Student: How does a binder cover exposed aromatic rings when they are surrounded by charged, mostly basic side chains? That is the problem at this site on Gibberellin-regulated protein 5 from Arabidopsis thaliana.

The target is: ARGGGKLKPQQCNSKCSFRCSATSHKKPCMFFCLKCCKKCLCVPPGTFGNKQTCPCYNNWKTKEGRPKCP

The starting 93-residue minibinder is: NDNYSEKEIFSFFEEVENDDEVSEDLKDIVEDAQDDVVLMKLEGYYKKTPKEKEKELKKKMIKEVKENGIKLSKKDKKIIKIIPIMARNLLLN

Co-folded model of the target and the binder:
Amino acid sequence: ARGGGKLKPQQCNSKCSFRCSATSHKKPCMFFCLKCCKKCLCVPPGTFGNKQTCPCYNNWKTKEGRPKCP
Amino acid sequence: NDNYSEKEIFSFFEEVENDDEVSEDLKDIVEDAQDDVVLMKLEGYYKKTPKEKEKELKKKMIKEVKENGIKLSKKDKKIIKIIPIMARNLLLN
């Protein structure tokens, strides 16, 4: 799997905590961010956007075709 | 109706994901239902009431179990009943 700048799994919590710091819906955001980080070992920089830096994270969709990773 | 906090709901979702006694085929169905309702919560836009979403998820999960011929343990049957209730409670929080 393509991770694009490999994180260690232990880093996912801190990276996702920052990624999700701007939303009022923190638990739902963390739910998806952690799932995506476990798979992709990459979290885009900032609190939104920049998903192109993490192709795996950017490309993961729900069954209905909605982006899964915040 | 039911009084599950957001913390309790997400803990339960994690428990189901990590439970080796839950069939792998059911976990896929549960994950789809969890993703659906959590994404709805994250987006903050509700086309359906929480109660309508509960009914939708229950019907969808049962349909998928039938279509995939999944053999359900006693624990699996409890999870199918509980997940839609947890979804309704998440949207009410």

Tutor: Every structure here is a model, and every effect on binding is computed from those models, not measured. At the start, binder Phe10 and Phe13 on helix 1 and Val38, Leu39 and Leu42 on helix 2 cover a patch around target Pro28, Phe31 and Phe32. Acidic binder residues pair with target Lys35, Lys63, Arg66 and Lys68.

Student: If you tried E64K in the binder, what would you anticipate?

Tutor: Essentially no change in predicted binding. Binder Glu64, on helix 3, pairs with target Lys63, whereas lysine finds no lasting partner. The salt bridge from binder Lys60 to the target's own Glu64 also goes, so these pairs seem to contribute little. The starting design stays.

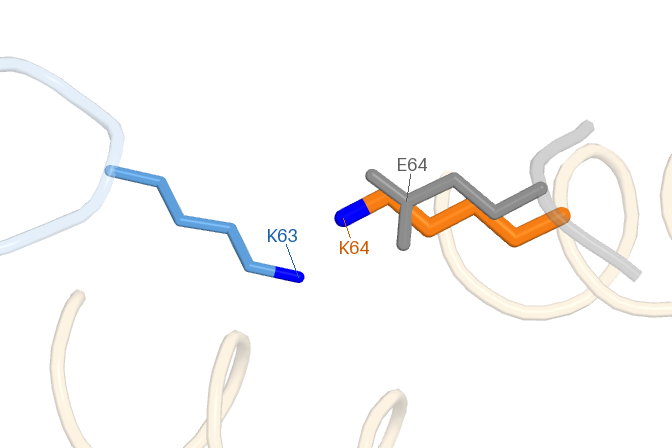
Binder mutation E64K beside target Lys63, with the old side chain gray, the new one orange and the target blue. Here and below, any dashes link polar atoms that lie close in one sampled model; some don't hold up in repeat predictions, and the text doesn't count them.

Student: Does L39M improve binding, or is it a liability?

Tutor: It improves predicted binding, and this mutant becomes the best design so far. Leucine at this helix 2 position touches target Phe32 and Arg66, while methionine touches Phe32 and Lys68. Its flexible, unbranched chain may fit better between the ring and the lysine's hydrocarbon stem.

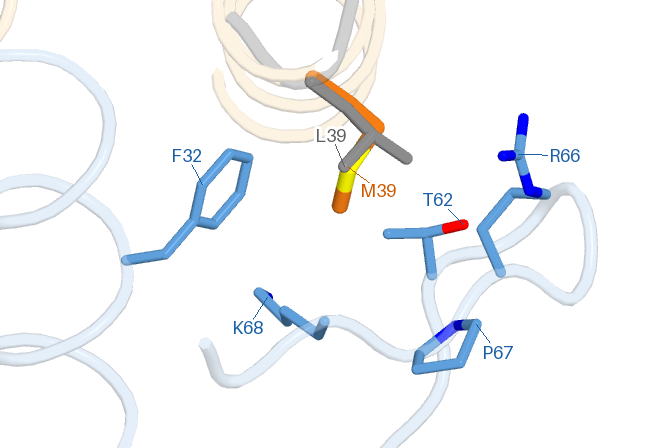
L39M among target Phe32, Arg66 and Lys68.

Student: Does V38N cost us anything?

Tutor: Yes, a large loss of binding is predicted. Binder Val38 nestles against target Pro28, Phe31 and Phe32, and with asparagine there is no reliably placed complex. Burying an amide there probably sacrifices hydrogen bonds to water without replacing them.

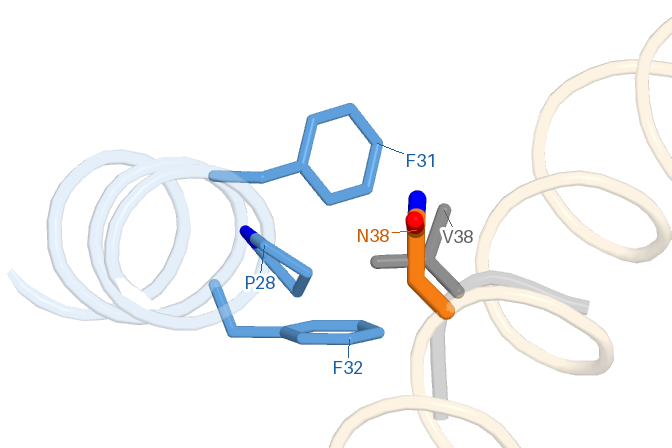
V38N facing target Pro28, Phe31 and Phe32.

Student: What's the verdict on V38I?

Tutor: Unfavorable, with much weaker modelled binding. Isoleucine meets the same target residues as valine, but contacts shift elsewhere. Binder Asp36 gains target Glu64, and binder Met39 and Tyr45 reach target Arg66. Meanwhile binder Phe13 leaves target Phe31, and binder Glu31 loses its bridge to target Lys68. The extra carbon may disturb a snug fit, and valine stays.

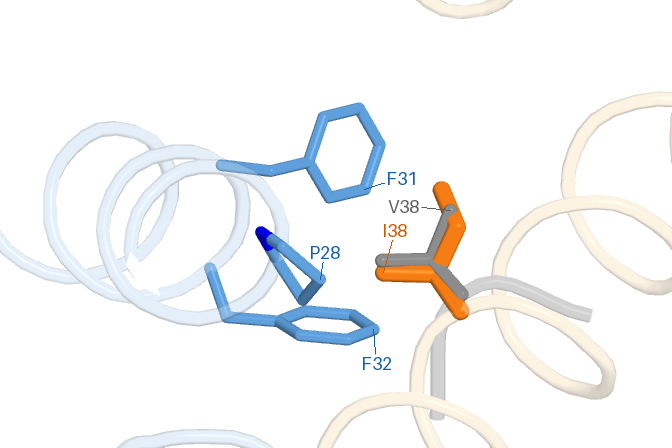
V38I beside target Pro28, Phe31 and Phe32.

Student: What would you expect from E14N+D28E+N68R?

Tutor: A slight predicted improvement, and all three are carried forward. These positions, on helices 1, 2 and 3 respectively, hold no persistent target contact before or after. Binder Asp36 now rests against target Glu64, but that hardly explains the gain, and no single mutation can take the credit.

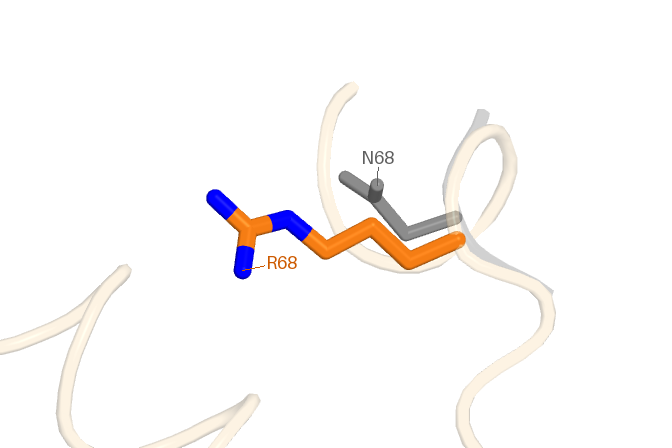
N68R on the binder, with no target residue near enough to draw.

Student: Is E6W+K7W+D35Q a help or a liability?

Tutor: A severe liability in the prediction, with no dependable binding arrangement. Beforehand, binder Glu6 lies against target Lys27, which binder Lys7 only grazes. Binder Asp35 touches target Phe32 and pairs with target Lys35 and Lys68. Removing its charge could hurt, as could the added bulk on helix 1, but this mutant can't separate them.

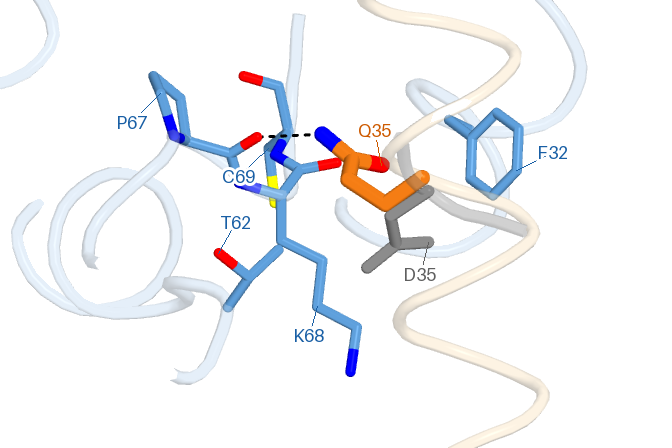
D35Q near target Phe32, Thr62 and Lys68, with the old binder overlaid on the new pose.

Student: Do we give up any binding with E6S+F10K+M39L?

Tutor: Yes, a great deal is predicted to go, and the binder's placement becomes uncertain. The mutations shorten binder Glu6 beside target Lys27, undo the methionine, and replace binder Phe10, which covers target Lys27, Pro28 and Phe31. A positive charge on that greasy, basic surface is a plausible culprit, though it isn't tested alone.

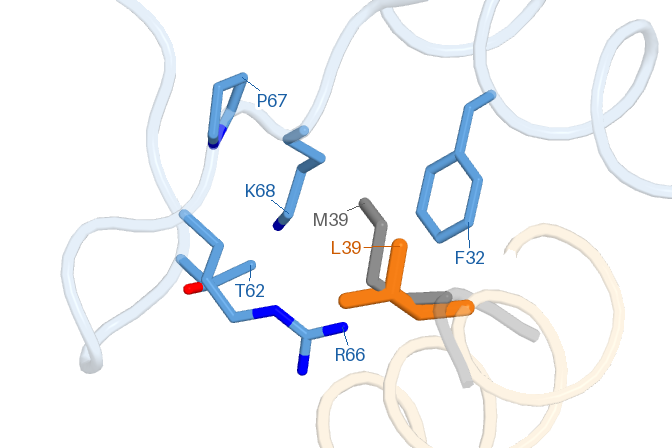
M39L near target Phe32, Arg66 and Lys68.

Student: How does V38L+M39I+L42N fare?

Tutor: Unfavorably, with far weaker computed binding and no trustworthy pose. Binder Val38 and Met39 normally share target Phe32, while binder Leu42 covers target Pro28 and Cys29. Reshaping two of these side chains and making the third polar probably spoils helix 2's hydrophobic face.

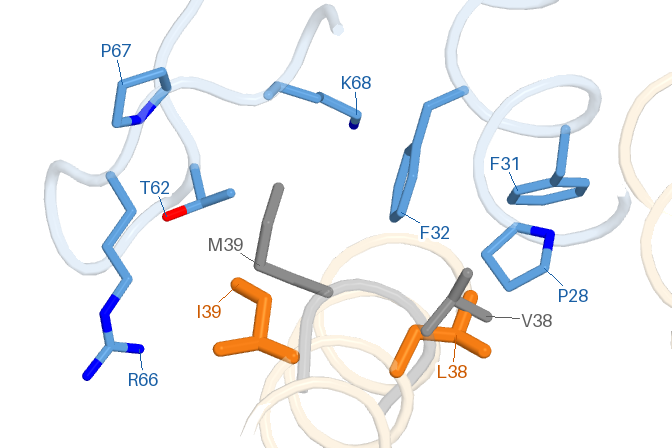
M39I and V38L with target Pro28, Phe31, Phe32, Arg66 and Lys68.

Student: What if you tried V38I now that E14N+D28E+N68R is in place?

Tutor: Again, a steep predicted decline. Isoleucine keeps valine's partners, but binder Asp35 loses its bridge to target Lys35 and leans on target Thr62 and Lys68. Binder Leu42 gains target His25, while binder Asp36 and Met39 lose target Glu64 and Lys68, respectively. Both backgrounds suggest that position 38 depends on size and shape as well as hydrophobicity.

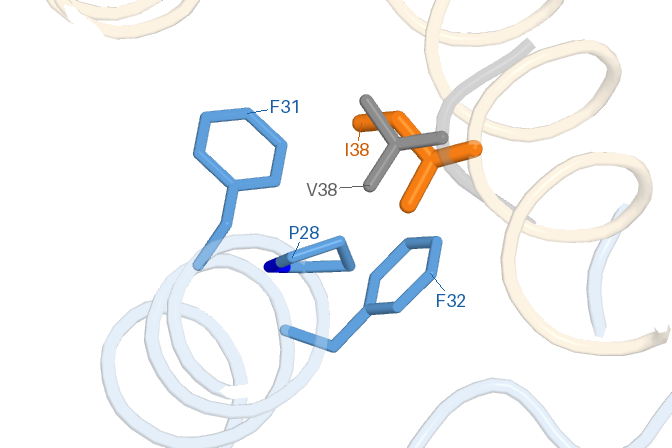
V38I against target Pro28, Phe31 and Phe32.

Student: Does K7W alone improve binding or hinder it?

Tutor: Neither; it's predicted to be neutral and isn't kept. Tryptophan, like lysine, only brushes target Lys27, so its ring probably buries little surface. Binder Glu43 gains packing against target Arg66, to no evident benefit. This suggests the earlier tryptophan mutant suffers from E6W, D35Q or the combination.

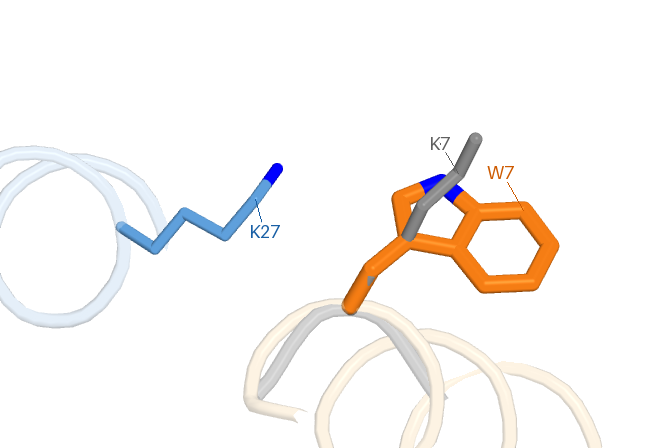
K7W beside target Lys27.

Student: Is there a cost to E17P+D35R+K60N?

Tutor: Yes, a heavy predicted loss, with no convincing complex. Binder Glu17 and Asp35 normally pair with target Lys35, Asp35 also with target Lys68, and binder Lys60 with target Glu64. Proline may distort helix 1, arginine brings positive charge toward lysines, and asparagine cannot form a salt bridge. Their individual shares are unknown.

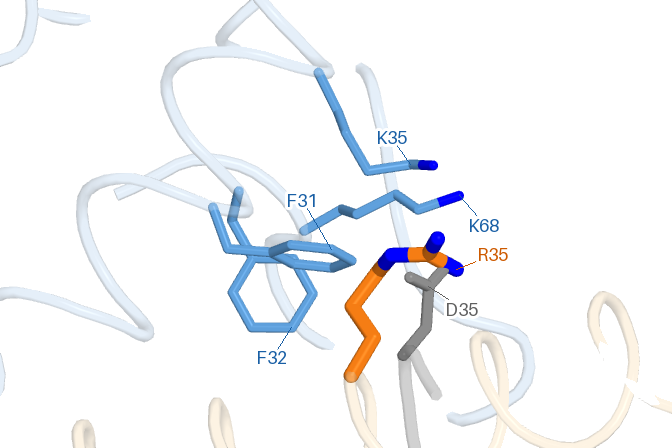
D35R among target Phe31, Phe32, Lys35 and Lys68.

Student: What's the verdict on M39L by itself?

Tutor: Unfavorable: weaker predicted binding, so methionine stays. In the best design so far, it touches target Phe32, Arg66 and Lys68, whereas leucine touches Phe32 and Thr62. Binder Phe13 loses target Phe31, and binder Glu31 loses target Lys68. New contacts, including a hydrogen bond from binder Tyr45 to target Arg66, apparently don't compensate.

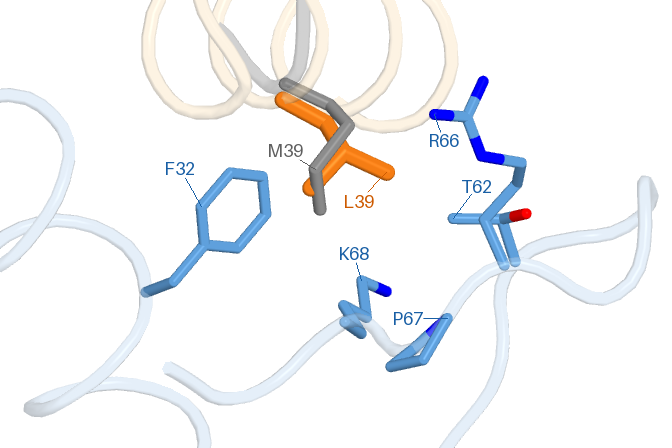
M39L with target Phe32, Thr62, Arg66 and Lys68.

Student: What would you anticipate from E43Y?

Tutor: About the same computed binding, and it isn't adopted. Binder Glu43, on helix 2, forms a salt bridge with target Arg66, while tyrosine settles on nothing. Binder Asp36 and Met39 also lose target Glu64 and Lys68, respectively. The bridge seems dispensable, perhaps because water competes for both charges.

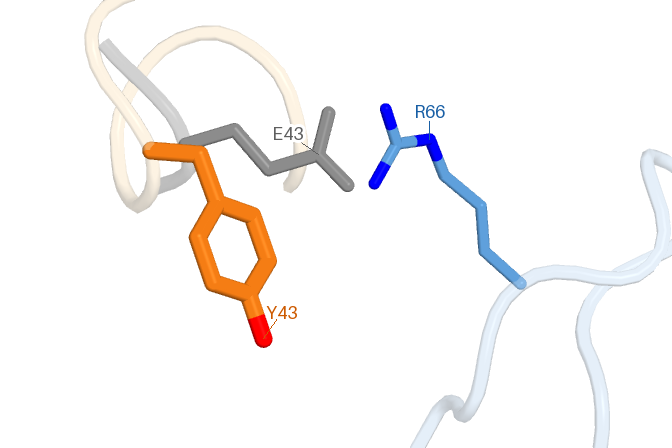
E43Y near target Arg66.

Student: Is E43L an improvement or a liability?

Tutor: An improvement in predicted binding, and it is kept. Leucine trades the salt bridge for packing against the same target Arg66. Arginine offers a hydrocarbon stem as well as a charge, and leucine may fit along it in a way that glutamate and the bulkier tyrosine do not.

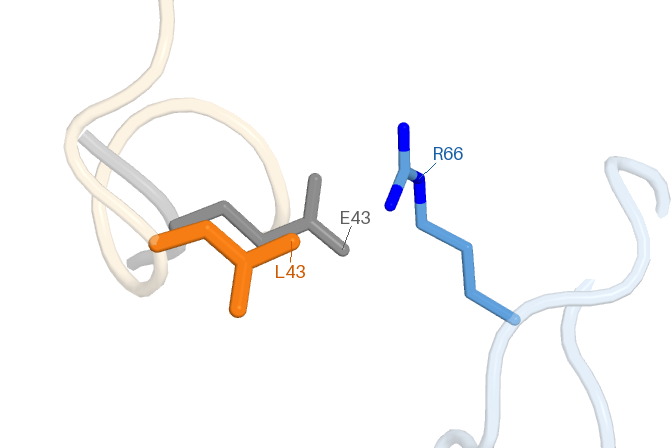
E43L near target Arg66.

Student: Which design is best overall?

Tutor: The one carrying E14N+D28E+L39M+E43L+N68R, which has a confidently modelled interface and is predicted to bind far better than the start.

Its sequence is: NDNYSEKEIFSFFNEVENDDEVSEDLKEIVEDAQDDVVMMKLLGYYKKTPKEKEKELKKKMIKEVKERGIKLSKKDKKIIKIIPIMARNLLLN

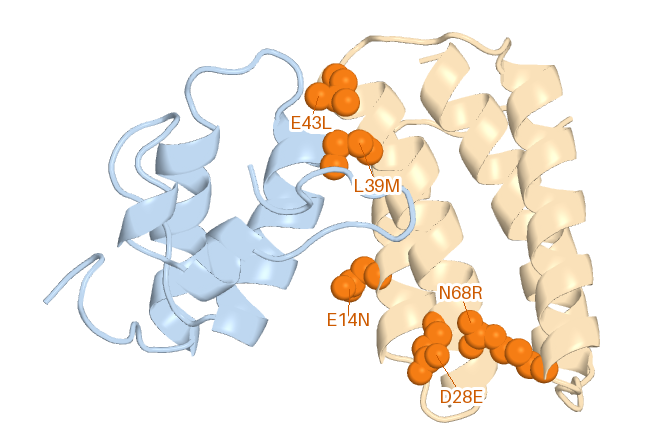
The final complex, with the target pale blue, the binder pale orange and side chains that differ from the start as orange spheres.

Student: So what does this target want from a binder?

Tutor: The predictions favor a closely fitted hydrophobic face over target Pro28, Phe31 and Phe32. The clearest binder preferences are valine at 38, methionine over leucine at 39, and leucine at 43 against target Arg66. They also favor keeping binder Phe10 and Leu42, with acidic Glu17 and Asp35 facing the target's lysines, although that evidence comes from combined mutations. The salt bridges from helix 3 appear to matter less. Avoid extra bulk or polarity at binder position 38, and be wary of putting charge on the hydrophobic face or positive side chains near target Lys35 and Lys68.